# Mutating a minibinder against a response regulator receiver

The starting design was an 88-residue minibinder that rested its first and fourth helices against a response regulator receiver from Chrysiogenaceae. All structures and outcomes here came from a structure prediction model rather than from measurement, and real binding may differ.

Target sequence: MKYHPLKLLQEMTILFAEDDPIMQDSIARILSTHFRHVLVAEDGAQAMELFNQQRPHIILLDIAMPRASGMEVATAIRQQDPDIPIIILTAHNESEHLFAAIRLRLMEYLVKPVSLDKLRSTFLHCVTELQQRGRIAVQLQSGATYNVNTQSVEWDGKEISLTRNEKSFLDFMLRHRNQVVDADRICFHIDPNHDMTNSGLRNLVYRLRSKIGNKSIVRACP

Starting design: DEDLITQIKEMLAAINRAIDNLSPSEFREKLLDRYTTDPKLKRRLKRKFREIEKEITDPEELKIRYLEVFAKELLKSGGKGFPGIKPN

Folding the sequences together gives this model.
């Protein structure tokens, strides 16, 4: 199952660091329409704390912040994660920023004011990079990690082998999370030719629960 | 100067998208062949790249340093000898 690139943002977390409360609120509102979670930091120290605790998929940093500049935060993050997309927001287009972007392998640095179109295109580039590196992942309640792009599961450091029908089931349940969905609709999604029965679905769910834990499967059908 | 920096930024972004998976030698040759037209500038870049190669063995760090040197020469030249860049 292939997702439209911008819809994949709905499975991701962005860390946004900005100390100006007006700009912070304006940009955070835009981000919230695209991302599942928006972590907002008002300075560089808080940005590092959220990064370490929450492990976002994408980093968006204003350069001018108290305690630690956006560039200092980007440097620290890059030392820990060589591949995470980092975007810098700056008021001025200076050569110092160009060379920092090269050395830190920034996804982009954007000169304010930033248009919505430019922001969206930058996010599309982030999605492409995350897909190529297998970094688009959803945390299940069991603690297992599901990669939406590869349709693979990792649990307790081990990759879990899934059948085609198991992948289709997880994909469907994640799209309909927090919804009650009957078995007939699930069976149709997995096998539109109506070869899958409700008994077949129960066997699939049982096998999947034994592979990735009961908590995530039970919670996906509240 | 901001115009030139903007043009360099856009060129580097295009370079990264087009050739990011190449080996360091392929990356270096693409920078010299496709993105540099001035023979004197090509010679200077080749010399600087060889100096970097003496110090750096990590392939990804090497490509970063090639790009940094390329960008410094582009900025220093005011864009002259680089196709697609309007000189100052």
């Amino acid at each position: 199952m292939k997702y439209h690139p911008l819809k994949l943002l709905q499975e991701m977390t962005i860390l946004f660091a900005e100390d100006d409360p007006i700009m912070q609120d304006s940009i955070a509102r835009i981000l919230s329409t695209h991302f599942r979670h928006v972590l907002v930091a008002e300075d560089g120290a808080q940005a590092m704390e959220l990064f370490n605790q929450q492990r976002p998929h994408i980093i968006l940093l204003d350069i001018a912040m108290p305690r630690a500049s956006g560039m200092e935060v980007a440097t620290a993050i890059r030392q820990q994660d060589p591949d995470i997309p980092i975007i810098i927001l700056t008021a001025h287009n200076e050569s110092e920023h160009l060379f920092a972007a090269i050395r830190l392998r920034l996804m982009e640095y954007l000169v304010k004011p930033v248009s919505l179109d430019k922001l969206r295109s930058t996010f599309l580039h982030c999605v492409t990079e995350l897909q190529q590196r297998g970094r688009i992942a959803v945390q299940l309640q069991s603690g297992a990690t599901y990669n939406v792009n590869t349709q693979s599961v990792e649990w307790d450091g081990k990759e879990i082998s899934l059948t085609r029908n198991e992948k289709s089931f997880l994909d469907f349940m994640l799209r309909h999370r927090n919804q009650v969905v009957d078995a007939d609709r699930i069976c149709f999604h997995i096998d539109p030719n109506h070869d899958m029965t409700n008994s077949g679905l129960r066997n699939l769910v049982y096998r999947l629960r034994s592979k990735i834990g009961n908590k995530s499967i039970v919670r996906a059908c509240p | 100067d901001e115009d030139l920096i903007t043009q360099i930024k856009e060129m580097l972004a295009a370079i990264n998208r087009a050739i990011d998976n190449l080996s360091p030698s392929e990356f270096r040759e693409k920078l010299l062949d496709r993105y540099t037209t001035d023979p004197k500038l090509k010679r200077r870049l080749k010399r600087k790249f060889r100096e970097i190669e003496k110090e750096i063995t990590d392939p990804e760090e090497l490509k970063i340093r090639y790009l940094e040197v390329f960008a410094k020469e582009l900025l220093k030249s005011g864009g002259k000898g680089f196709p697609g860049i309007k000189p100052n």

On binder helix 1, I5, I8 and L12 followed the target surface from N93 past L98 to I102, with E2, T6 and K9 making polar contacts alongside. Helix 4 covered target F99 and I102, and its E68 paired with target R103. Each mutant was made from the best design so far, called the working design, and compared with it.

1. K9R replaced a helix 1 lysine that formed a salt bridge with target E108, lay against target Y109 and hydrogen-bonded to its backbone. The mutant underperformed in silico. Arginine kept the Y109 contacts and reached target N93 and L98, but the salt bridge was gone, possibly a poor trade in this setting.

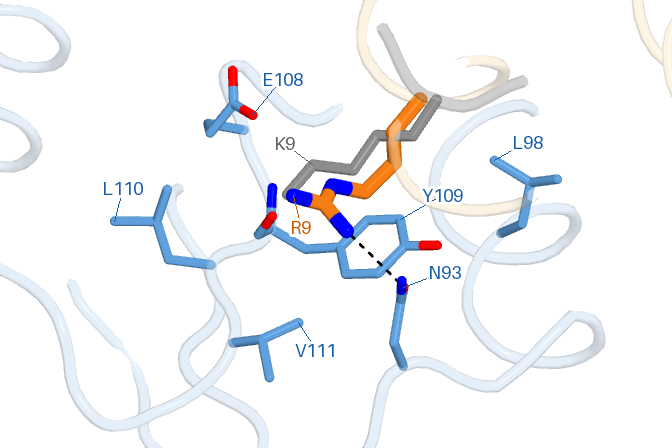
K9R near target N93, L98, E108 and Y109, with the old side chain gray, the new one orange and target residues blue. In every panel, a dashed line is a polar contact in that particular model; the discussion ignores those that don't recur across predictions.

2. N21R and K46R changed residues in helices 1 and 3, neither in steady contact with the target. Together they were expected to reduce affinity. R21 only grazed target Q132, and R46 made no lasting contact. Binder K9 exchanged its bonds to target E108 and Y109 for others, and binder I64 left target I102, shifts that may explain the loss.

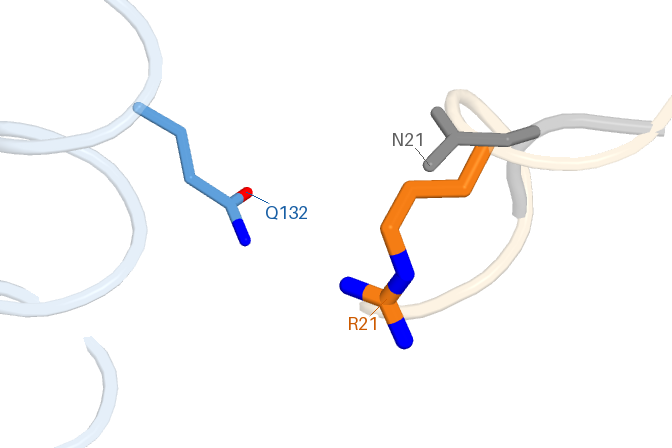
N21R beside target Q132.

3. T6A shortened a helix 1 threonine that hydrogen-bonded to target N93. The mutation was expected to hurt. Alanine hardly reached N93, and binder E2 lost its backbone hydrogen bond to the same residue, suggesting that the threonine hydroxyl helped anchor this end of the helix.

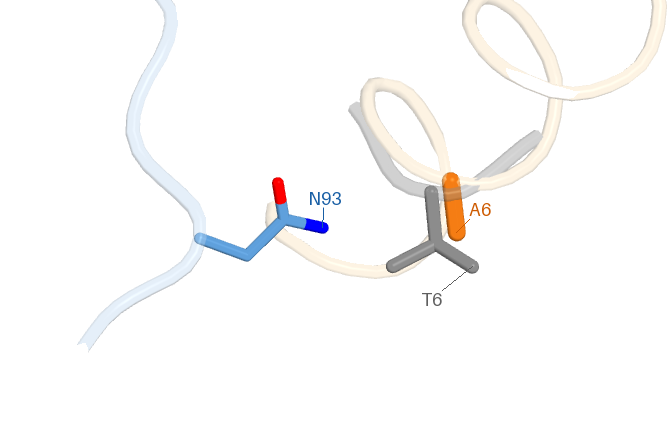
T6A beside target N93.

4. I5Q put glutamine in place of a helix 1 isoleucine nestled against target N93, E94 and S95. It was predicted to destabilize the complex severely. The binder could not be placed reliably, so its new contacts were unknown, but a polar amide was probably a poor substitute for the branched hydrocarbon.

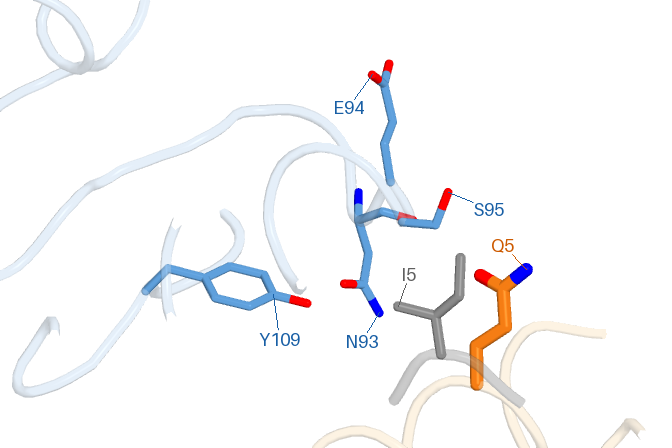
I5Q laid onto the earlier design's pose, with target N93, E94, S95 and Y109.

5. E2R reversed the charge of a helix 1 residue whose backbone hydrogen-bonded to target N93, while E60D shortened a helix 4 glutamate with no steady partner on the target. This mutant underperformed by a wide margin in silico. No trustworthy pose emerged, leaving no contacts to explain the drop or to separate the two mutations.

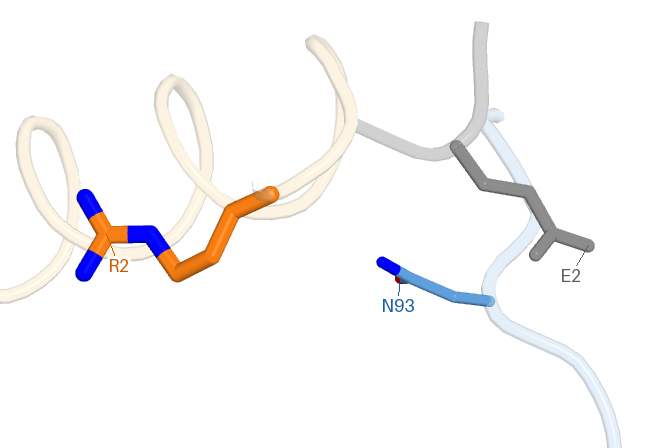
E2R laid onto the earlier design's pose, beside target N93.

6. Y35R altered a loop residue with no steady target contact, and A71V enlarged a helix 4 alanine that just brushed target F99 and I102. The pair was expected to enhance affinity, and both entered the working design. V71 sat firmly against those two hydrophobic residues, while R35 stayed off the interface. Binder N16 also engaged target R105, although binder L12 and I64 eased away from I102. Valine's extra methyl groups offered a plausible explanation, but neither mutation was tested alone.

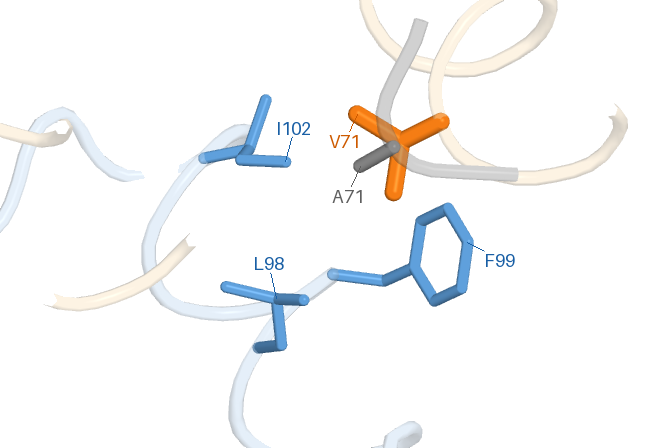
A71V with target L98, F99 and I102.

7. E68D removed a methylene from the helix 4 glutamate that leaned on target F99 and formed a salt bridge with target R103. The change was predicted to destabilize the complex. Aspartate lost the bridge and only skimmed target F99 and I102, and binder N16 let go of target R105. The charge apparently needed glutamate's reach.

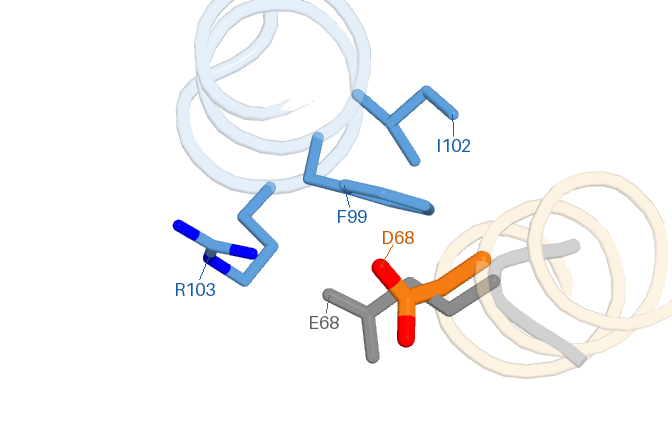
E68D with target F99, I102 and R103.

8. T6V replaced the threonine bonded to target N93, and K72L replaced a helix 4 lysine lying against target F99. Reduced affinity was expected for this mutant. Leucine maintained the F99 contact, but valine, similar to threonine in shape yet lacking its hydroxyl, could not make the hydrogen bond. The parallel with T6A pointed to position 6, without ruling out a cost from K72L.

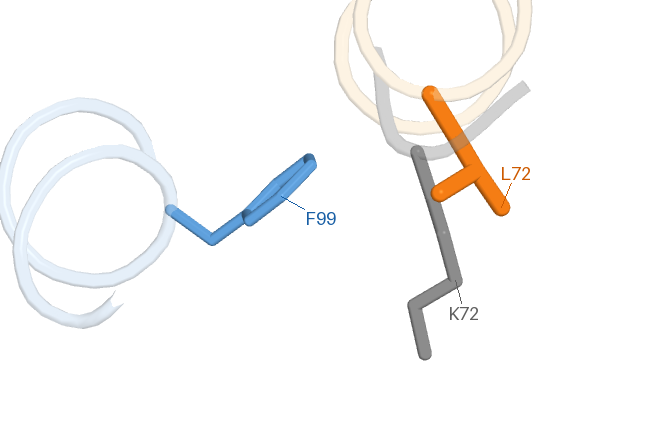
K72L beside target F99.

9. E60D, this time alone, shortened a glutamate that now formed a salt bridge with target R105. It was expected to make little difference and was not kept. Aspartate had no steady target contact, so the bridge seemed dispensable. This also made E2R the likelier cause of the drop in mutant 5, though the working design had since changed.

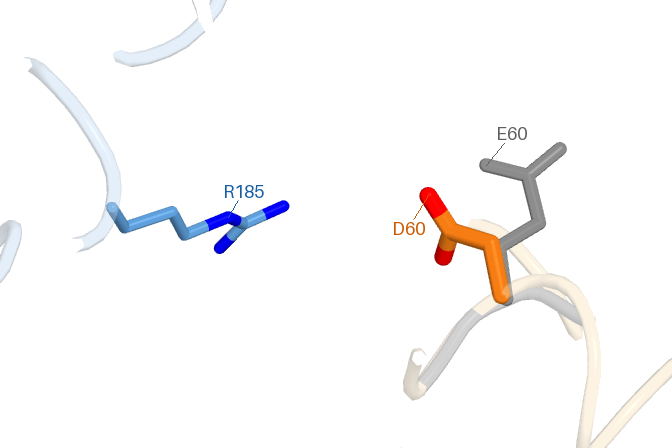
E60D, with the old binder laid onto the new pose and target R185 drawn.

10. K9R was made in the working design carrying Y35R and A71V, where the lysine still contacted target E108 and Y109. Here it was predicted to stabilize the complex, and it was carried forward. Arginine again held Y109 and its backbone while giving up the salt bridge, and binder I5 regained contact with target N93. The contacts did not clearly explain the reversal from mutant 1, which showed that a mutation's predicted effect can depend on the rest of the sequence.

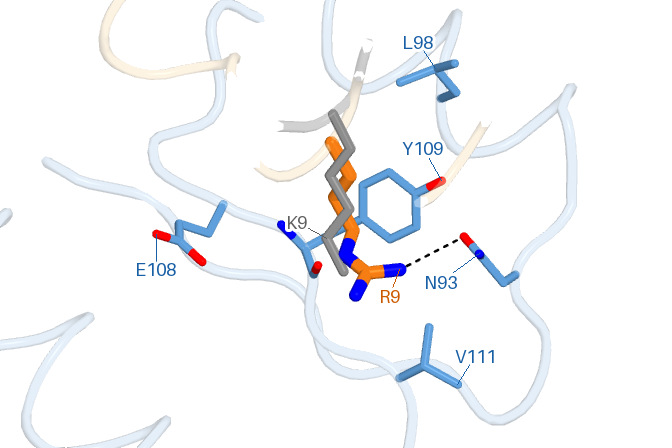
K9R with target N93, L98, E108, Y109 and V111.

11. N16A trimmed a helix 1 asparagine that rested against target R105 and hydrogen-bonded both to it and to the backbone of target L106. In silico, the mutant underperformed. Alanine retained only a faint touch on L106, and binder I19 and E60 lost their hold on R105. The amide had probably organized a small network of contacts.

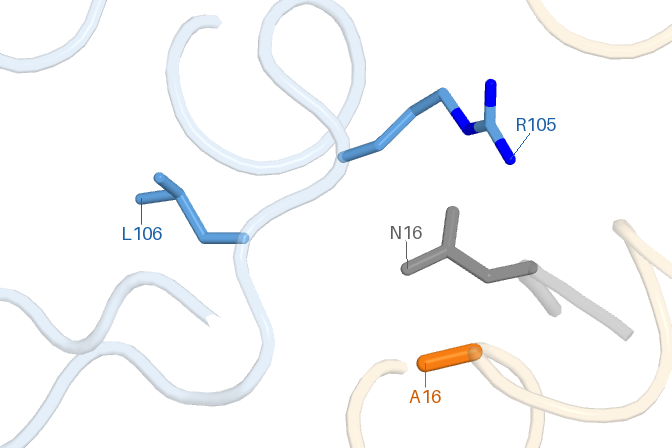
N16A with target R105 and L106.

12. I5K introduced a charge where isoleucine fitted against target N93, E94, S95 and L98. This was expected to hurt. Lysine kept most of those contacts and added hydrogen bonds to S95 and the N93 backbone. Taken with I5Q, the result suggested that polar groups here did not repay the cost of shedding water and losing isoleucine's shape.

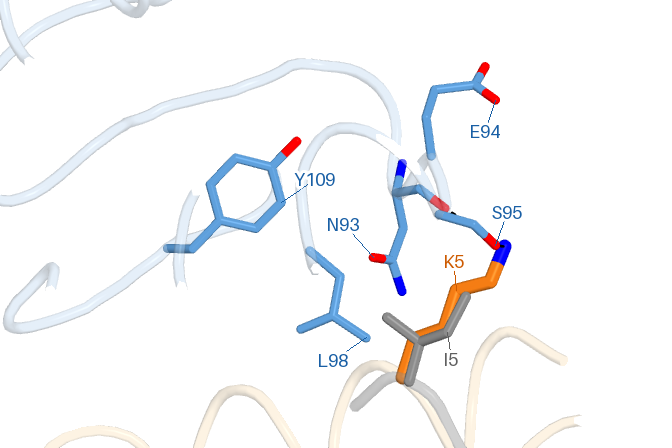
I5K with target N93, E94, S95, L98 and Y109.

13. L12I reshaped a helix 1 leucine that only loosely met target A101, I102, L106, M107 and Y109, while N21R replaced an asparagine with no steady target contact. The combination was expected to help, and it became the working design. I12 settled against target L98, A101 and I102, and R21 formed a salt bridge with target E129 and a hydrogen bond with target Q132. Binder R17 also paired with target E108, while binder N16 traded its hydrogen bonds with target R105 for one to the backbone of target A101. Either closer packing or the new polar contacts could have contributed, and N21R had earlier belonged to an underperforming pair.

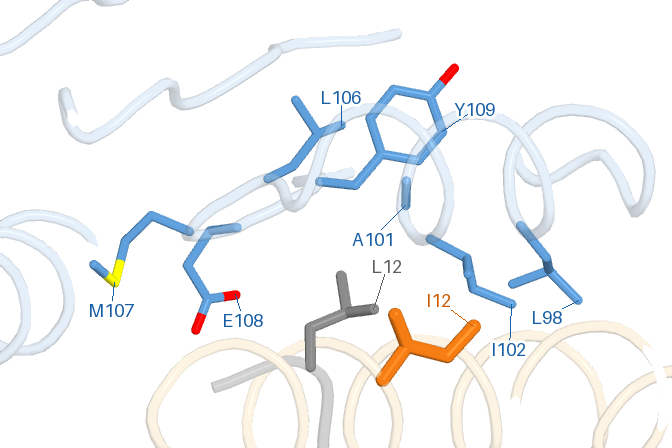
L12I with target L98, A101, I102 and L106 through Y109.

14. E51K and K72E reversed two charges, one on helix 3 outside the interface and one on the lysine against target F99. Predicted affinity was essentially unchanged, and neither was retained. K51 found no target partner, while E72 still lay against F99, suggesting that this contact relied on the side chain's hydrocarbon stem more than its charge.

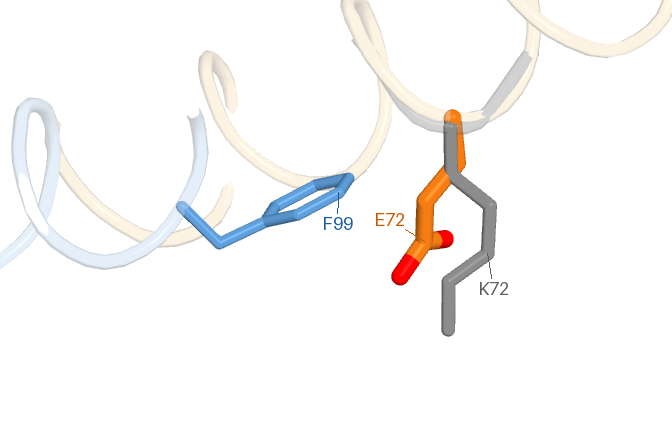
K72E beside target F99.

15. R28H and R50D replaced arginines in helices 2 and 3 that had no lasting contact with the target. The mutant performed about the same in silico, so the working design stood. Neither new residue engaged the target, which probably explained the indifference.

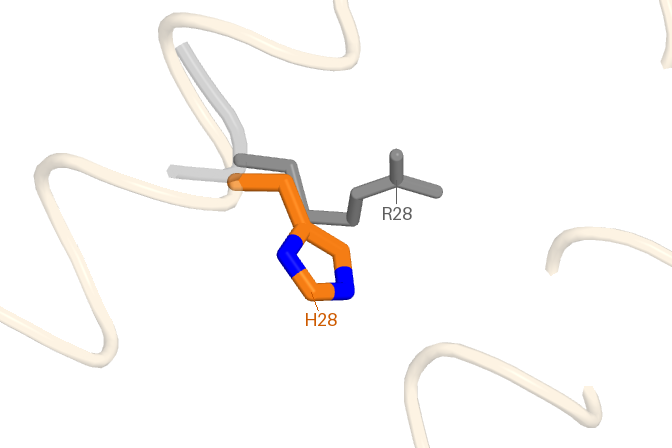
R28H, with no target residue near enough to draw.

The best design overall was mutant 13, carrying K9R, L12I, N21R, Y35R and A71V. It far outperformed the starting design in silico, and its interface was predicted with confidence.

Final design: DEDLITQIREMIAAINRAIDRLSPSEFREKLLDRRTTDPKLKRRLKRKFREIEKEITDPEELKIRYLEVFVKELLKSGGKGFPGIKPN

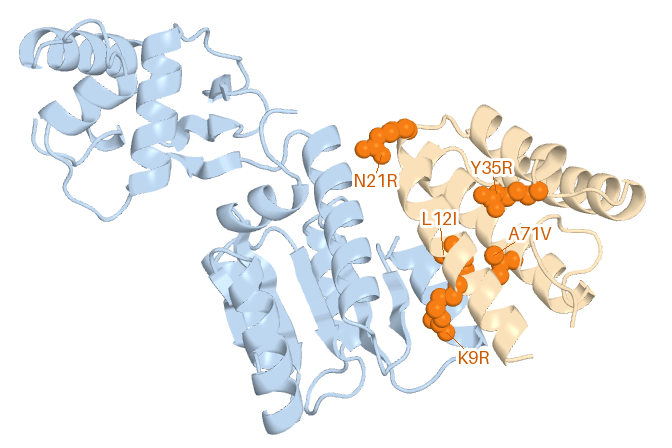
The whole final complex, with the target pale blue, the binder pale orange and side chains that differ from the start as orange spheres.

The predictions favored a binder that covered the target's hydrophobic L98, F99 and I102, using I5, I8 and I12 from helix 1 and L67, V71 and L75 from helix 4. Branched nonpolar side chains suited positions 5, 12 and 71, although the latter two were changed only alongside other mutations.

Around that patch, they favored polar residues of the right shape and reach: threonine at 6 for target N93, asparagine at 16 for the target backbone at A101 and L106, and glutamate at 68 for target R103. Binder arginines at 17 and 21 complemented target E108 and E129, while arginine at 9, against target Y109, helped only in the later background.

The changes to avoid were polar replacements at binder position 5, loss of the hydrogen-bonding groups at 6 and 16, a shorter acid at 68 and, less certainly, arginine at 2.